# Shaping a minibinder against a winged helix-turn-helix domain

The target was a winged helix-turn-helix domain-containing protein, or possibly one domain of it. Its binding site spanned a histidine-rich helical face, neighbouring strands and a C-terminal loop.

Target sequence: MKKTHKNRLVDYLSKHGSITSLEAIRDLGNTRLSATIHTLRHHDKYIIYSDMVEVENRFGGTTKVARYFADKNPISGELRKTIF

Starting minibinder, 87 residues: MLEFEEPKTIEEMEDMLMYFDGVFNTLLFKLQEGGKLDEEQKAVFKTLREFFEKFREEAKKRGDYEIAEDIVEMAEDTIERIDKILS

The predicted pose of the binder on its target:
Amino acid sequence: MKKTHKNRLVDYLSKHGSITSLEAIRDLGNTRLSATIHTLRHHDKYIIYSDMVEVENRFGGTTKVARYFADKNPISGELRKTIF
Amino acid sequence: MLEFEEPKTIEEMEDMLMYFDGVFNTLLFKLQEGGKLDEEQKAVFKTLREFFEKFREEAKKRGDYEIAEDIVEMAEDTIERIDKILS
């Protein structure tokens, strides 16, 4: 059972390229995305950068959230690792 | 402008850590895209190295918290990687 959230996140990023905490809860059942990102960055050495993005709220405005982007082969989906 | 203020709580330390980790990884991505390391980027990496050293020392002061051990491991990993980048 170990690393279930890690495996789910790697598969999601391979397919979709990026994720937010809202998507992690909805699609992966992961309520602690930042911890899983930490593991991918520092244990597996994946290149996962981030930016603040605006998502629409139901009231016609926007809310800023972090979106995490994985560097990957666009055809195979294989996530790229740092050479450093 | 990157600035370091001493965290008051472990939760604040985690928030600061995730922020600076994000800055580091974004610069790393740009560098690995075949970017040339300019003097501004070198200065940012040097500043980040100082902040991760402070994170390591602050986490060690807080003892046996499980999260403190993760912070030390992450900071040491990041410091080592910055040293490779700047070498």

The binder met the site through helices 1 and 3. Every structure and binding outcome here was computed, not measured. Each variant was built on the parent sequence, the best design up to that point, and only a predicted improvement replaced that parent.

## 1. Variant R81Y

Relative to the parent sequence, R81Y sharply lowered predicted affinity. Binder Arg81, in helix 3, had sat near the like charge of target Lys45. Removing that apparent repulsion left no reliably modelled complex, a result the starting contacts did not explain.

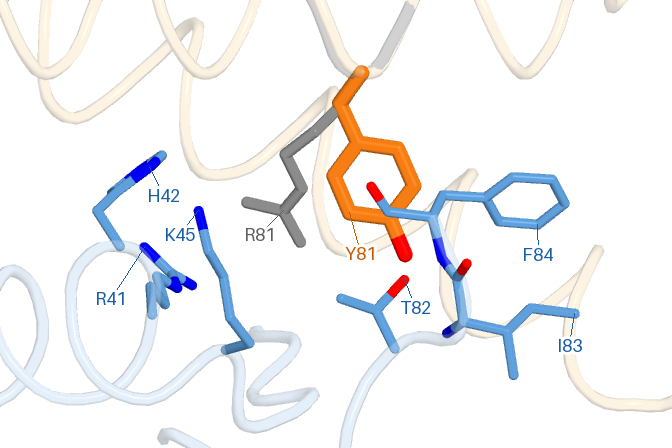
R81Y overlaid on the parent pose near target Arg41, His42 and Lys45, with the old side chain gray, the new one orange and target residues blue. Only one of the repeated predictions is pictured each time, with dashes for its possible hydrogen bonds; the text goes by what most predictions agree on, which may be fewer bonds.

## 2. Variant F29R, M74R

With F29R and M74R, predicted binding came out weaker. Binder Phe29 in helix 1 had rested against target Ile47, Tyr49 and Asp71, and binder Met74 in helix 3 against target His38 and His42. Two nonpolar side chains became charged, and the pose turned uncertain.

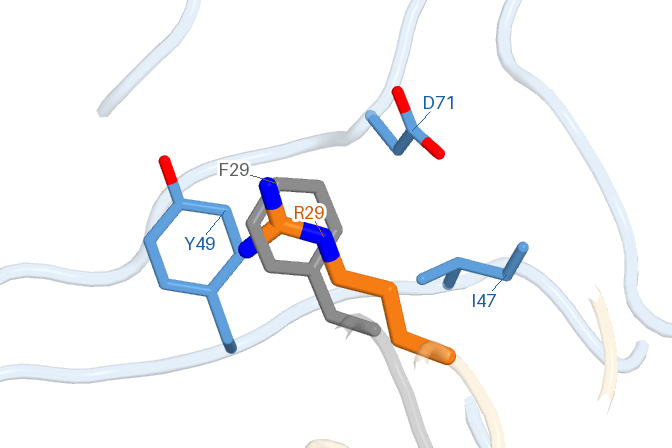
F29R with target Ile47, Tyr49 and Asp71.

## 3. Variant T26N, F29M

For T26N with F29M, the result was a loss in predicted binding. Binder Thr26 had hydrogen-bonded to the backbone of target Ser50, whereas asparagine only grazed Tyr49 and Ser50. Methionine kept the contacts with target Ile47 and Tyr49 but not Asp71. Either edit could have been responsible.

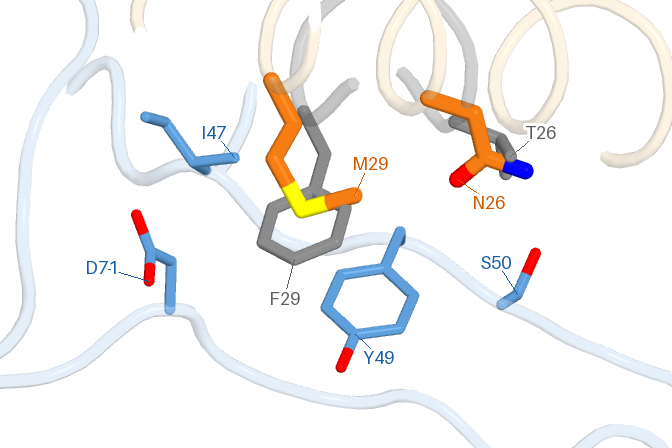
T26N and F29M with target Ile47, Tyr49, Ser50 and Asp71.

## 4. Variant L31T

Under L31T, predicted affinity held about steady, so leucine stayed. Both side chains reached target Phe84 from helix 1, suggesting that this contact tolerated a smaller, more polar residue.

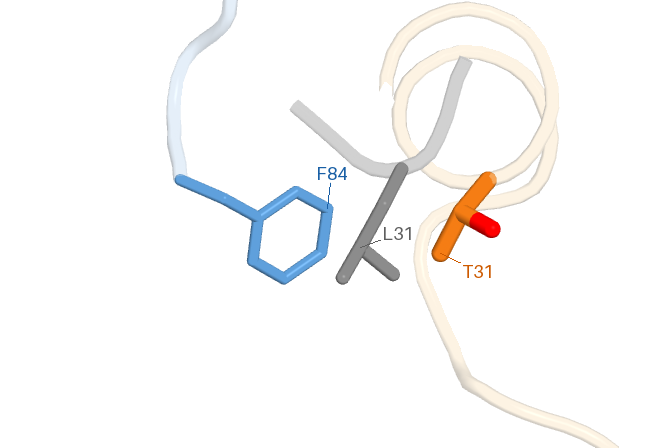
L31T beside target Phe84, with the old binder overlaid on the new pose.

## 5. Variant F29P, M74E

Against the parent sequence, F29P and M74E greatly reduced predicted affinity. No dependable pose emerged. Proline probably disrupted helix 1 where phenylalanine had met target Ile47 and Tyr49, and glutamate replaced the nonpolar chain beside target His38, though their effects were inseparable.

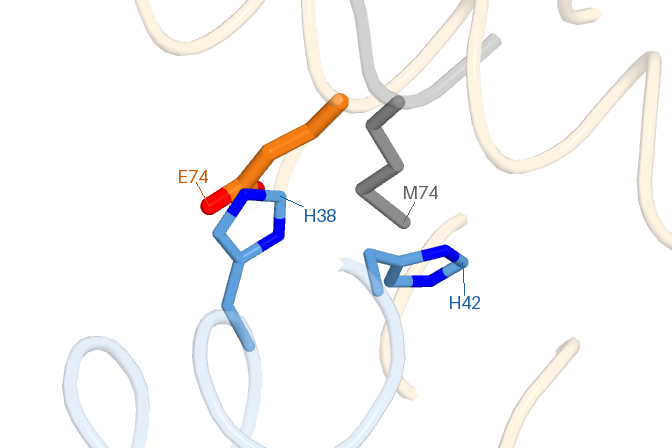
M74E overlaid on the parent pose beside target His38 and His42.

## 6. Variant N25L

With N25L, predicted binding came out stronger, and this became the parent sequence. Like asparagine, leucine lay against target Arg41, but it presumably suited the arginine's aliphatic stem better and favoured the helix. Binder Glu14 and Met18 gained contacts with target Ser34 and Ile37, respectively, while binder Thr26 lost its hydrogen bond.

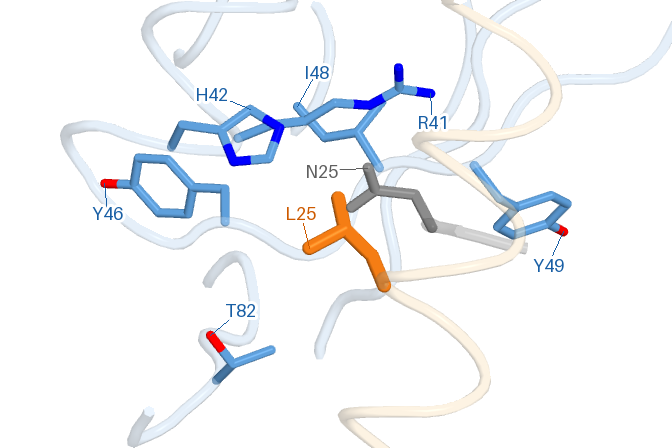
N25L with target Arg41, His42, Ile48 and Tyr49.

## 7. Variant M18S

M18S produced a large loss in predicted binding. From helix 1, binder Met18 had covered target Ser34, Ile37 and Tyr68. Serine added hydrogen bonds to target Arg41 and Tyr68 but no longer reached Ile37. Those bonds apparently could not replace the nonpolar burial.

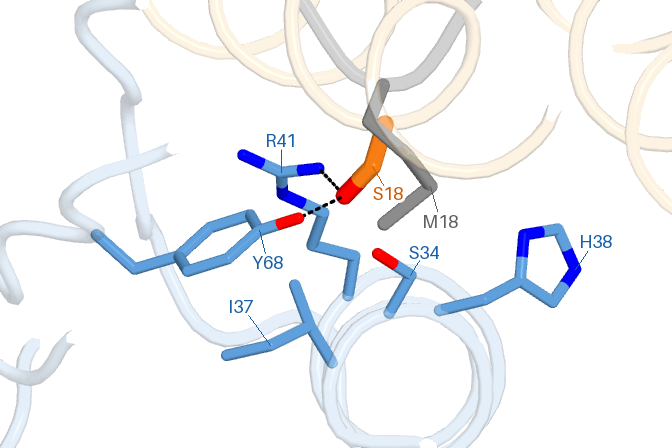
M18S with target Ser34, Ile37, Arg41 and Tyr68.

## 8. Variant M74I

Under M74I, predicted affinity went down. Isoleucine still touched target His38, but distant binder Gln32 lost its packing against target Thr82 and Ile83. The rigid, β-branched side chain may have seated the binder differently from flexible methionine.

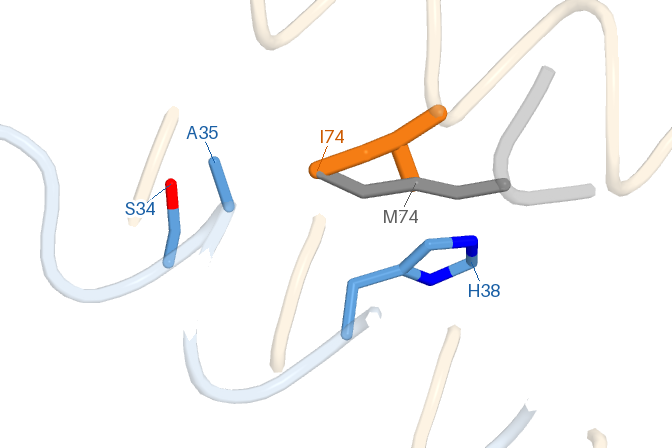
M74I with target Ser34, Ala35 and His38.

## 9. Variant L25I

Compared with the parent sequence, L25I raised predicted affinity and was carried forward. Isoleucine kept the contact with target Arg41, and binder Gln32 now reached target Phe84, although binder Met18 lost its backbone hydrogen bonds. A better steric fit was plausible, but the contacts gave no clear reason.

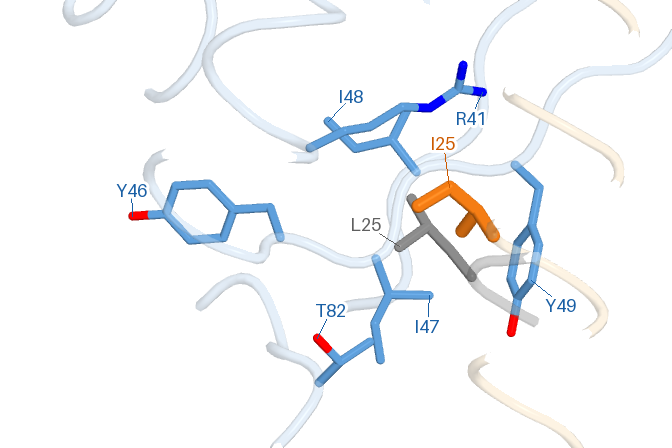
L25I with target Arg41, Ile47, Ile48 and Tyr49.

## 10. Variant R81Y

With R81Y on this parent, predicted binding came out much weaker. Binder Arg81 now hydrogen-bonded to target His42, Thr82 and the Arg41 backbone. Tyrosine leaned against target His42, Lys45 and Phe84 but made none of those bonds. The guanidinium network seemed to outweigh any repulsion from Lys45.

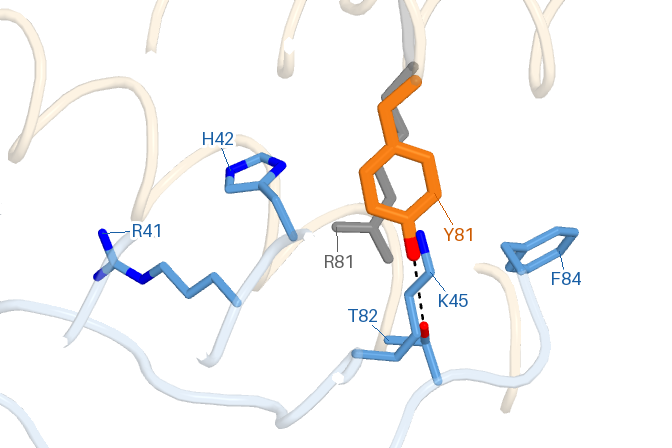
R81Y with target Arg41, His42, Lys45, Thr82 and Phe84.

## 11. Variant E14N, R81Q

For E14N with R81Q, the result was a loss in predicted binding. At binder position 14 in helix 1, asparagine hydrogen-bonded to target Ser34 but gave up the salt bridge to target Arg32. Glutamine retained only the His42 bond from the Arg81 network, so both edits shed polar contacts.

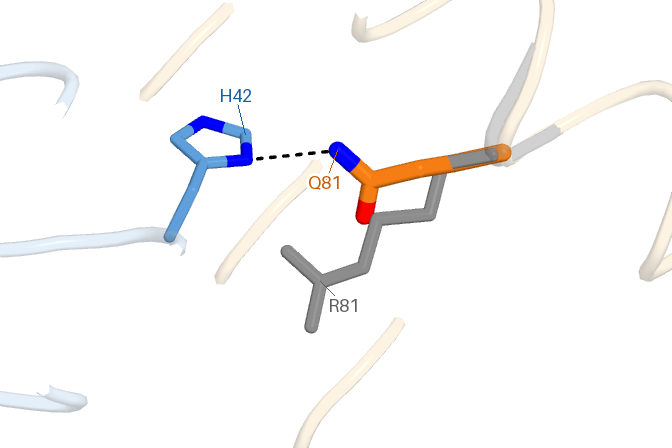
R81Q beside target His42, with the old binder overlaid on the new pose.

## 12. Variant I25E, M74E

Under I25E and M74E, predicted affinity fell steeply. The complex could not be placed with confidence. Glutamate might have paired with target Arg41, yet the combination stripped nonpolar contacts from both Arg41 and His38, and burying carboxylates is costly.

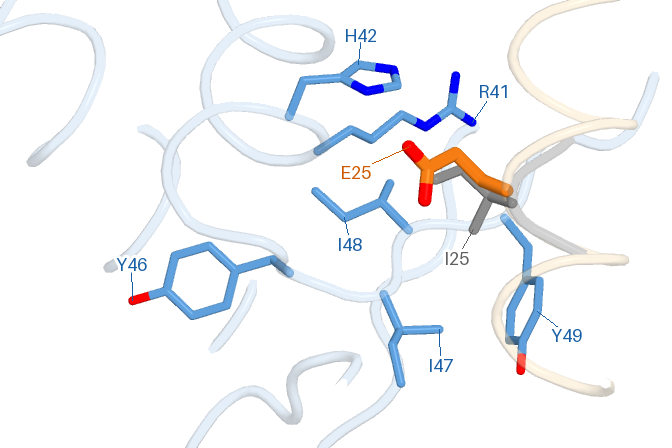
I25E overlaid on the parent pose near target Arg41, His42 and Ile47.

## 13. Variant T78S

T78S kept predicted affinity near that of the parent sequence and was not adopted. Binder Thr78 in helix 3 had nestled against target His42, whereas serine hydrogen-bonded to it, apparently an even trade.

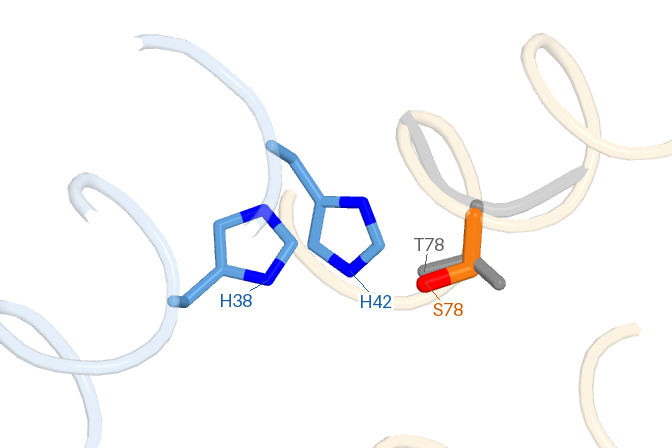
T78S with target His38 and His42.

## 14. Variant E14D, R81Y

With E14D and R81Y, predicted binding came out far weaker. The shorter aspartate bonded to target Ser34 but lost the Arg32 salt bridge despite keeping the charge. Tyrosine only brushed target His42. R81Y alone had been similarly costly, so the effect of E14D remained unclear.

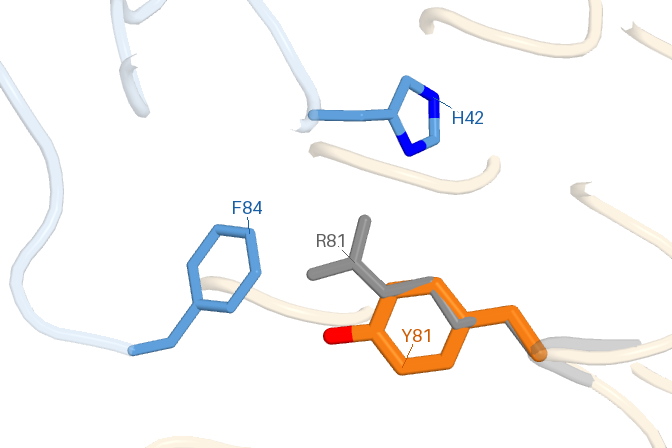
R81Y near target His42 and Phe84, with the old binder overlaid on the new pose.

## 15. Variant F24I, Q32I

For F24I with Q32I, predicted binding suffered a large loss. Binder Phe24 had lain against target His42, which isoleucine did not consistently reach. Binder Gln32 had contacted target Thr82, Ile83 and Phe84 and hydrogen-bonded to the Ile83 backbone, while its replacement kept only Phe84. Both helix 1 edits plausibly contributed.

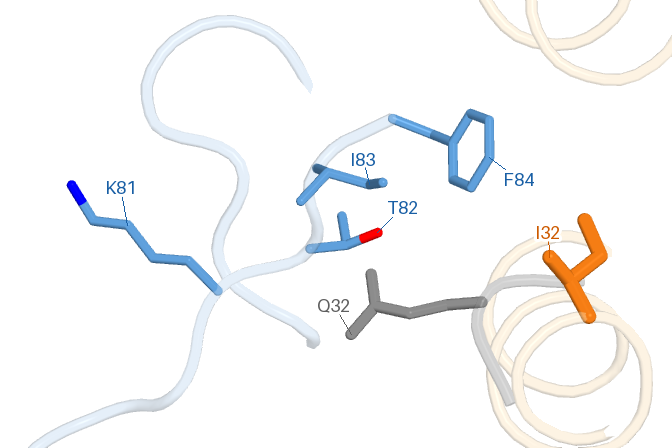
Q32I with target Lys81, Thr82, Ile83 and Phe84.

## 16. Variant Y19W

Under Y19W, predicted affinity went up, giving a new parent sequence. Binder Tyr19 in helix 1 had made no persistent target contact. The larger indole reached the strand at target Ser50, Asp51 and Met52, probably extending the buried surface without disturbing other contacts.

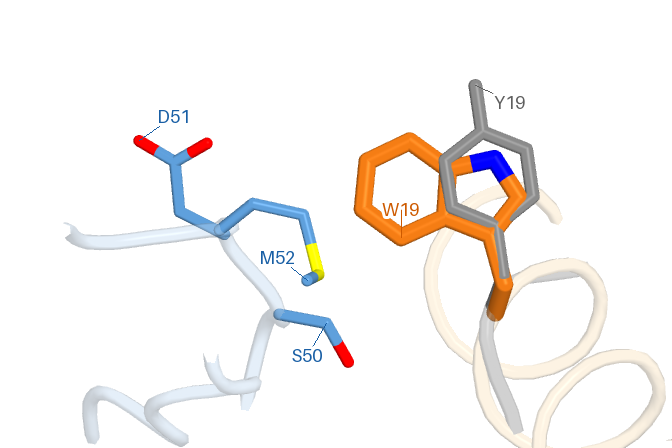
Y19W with target Ser50, Asp51 and Met52.

## 17. Variant D70I, M74L

Relative to the parent sequence, D70I and M74L markedly lowered predicted affinity. Binder Asp70 in helix 3 had formed a salt bridge with target Arg32, impossible for isoleucine, and leucine changed the shape facing target His38. Without a trustworthy pose, their contributions were unresolved.

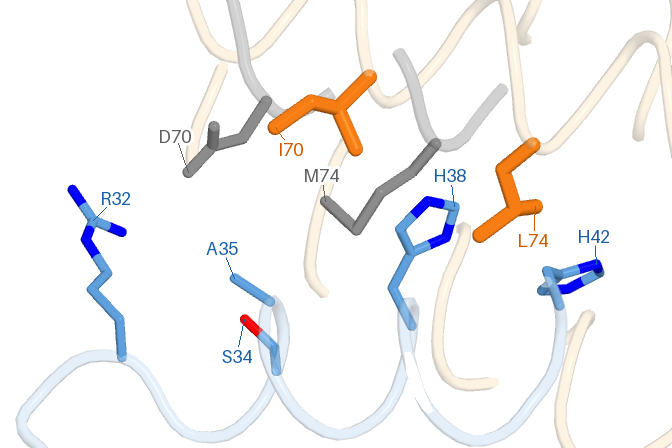
D70I and M74L with target Arg32, Ser34, His38 and His42.

## 18. Variant F24Y, M74H

With F24Y and M74H, predicted binding came out much weaker. The edits added a hydroxyl beside target His42 and a polar ring beside target His38, and the binding mode became uncertain. Every variant replacing binder Met74 had lost ground, although only M74I tested that position alone.

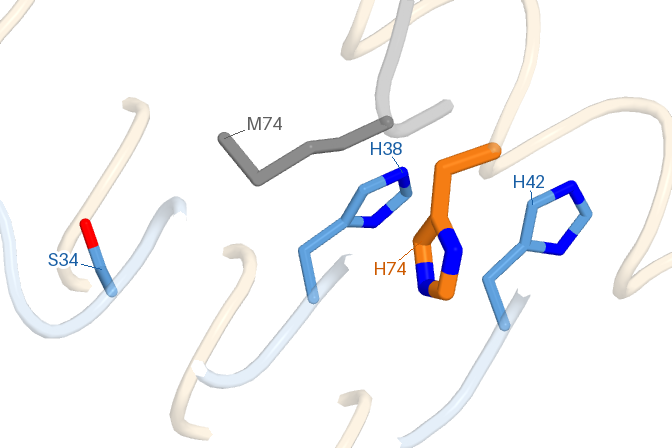
M74H with target Ser34, His38 and His42.

## 19. Variant F29A, D77L

For F29A with D77L, the result was a gain in predicted binding, and both were kept. Binder position 29 exchanged target Ile47 for Tyr49, which binder Thr26 also reached. In helix 3, leucine traded aspartate's hydrogen bonds to target His38 and His43 for packing against His38, His42 and His43. Alanine may have allowed a closer approach while leucine covered the rings, but neither was tested alone.

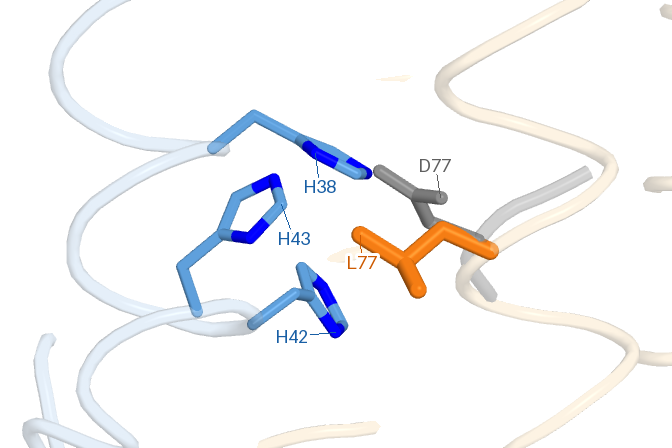
D77L with target His38, His42 and His43.

## The final design

Variant 19 was the best overall, carrying Y19W, N25I, F29A and D77L. Its interface was modelled confidently, and its predicted binding far exceeded the starting design's.

Final sequence: MLEFEEPKTIEEMEDMLMWFDGVFITLLAKLQEGGKLDEEQKAVFKTLREFFEKFREEAKKRGDYEIAEDIVEMAELTIERIDKILS

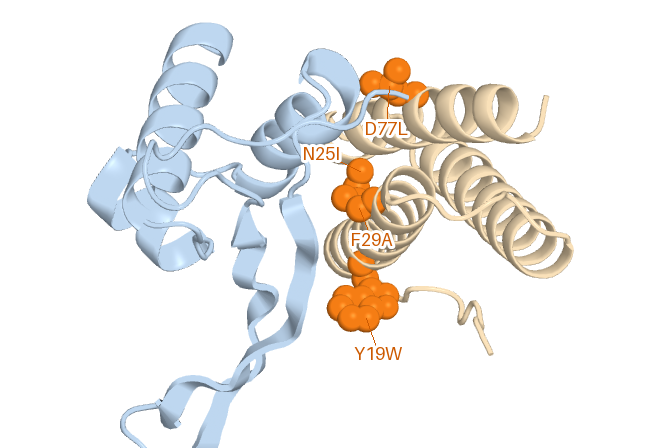
The final complex, with the target pale blue, the binder pale orange and side chains differing from the start as orange spheres.

## What the target wants

The predictions favoured nonpolar bulk along helix 1: binder Met18 over target Ile37, Trp19 against the target strand at Asp51 and Met52, and Ile25 against target Arg41. On helix 3, they favoured binder Met74 beside target His38 and, as a pair, Leu77 on the target histidines with a small Ala29 back on helix 1.

Among polar residues, binder Arg81 had the clearest support, bonding to target Arg41, His42 and Thr82. Combined edits also argued for keeping binder Glu14 and Asp70 paired with target Arg32, Gln32 on the target's C-terminal loop, and Phe24 against target His42. The salt bridge from binder Asp21 to target Arg41 was never tested. Binder positions 31 and 78 tolerated smaller polar side chains.

The changes to avoid, on these predictions, were shrinking Met18 to serine, replacing Met74 or Arg81, and combinations that put charge at binder positions 25, 29 or 74 or proline in helix 1.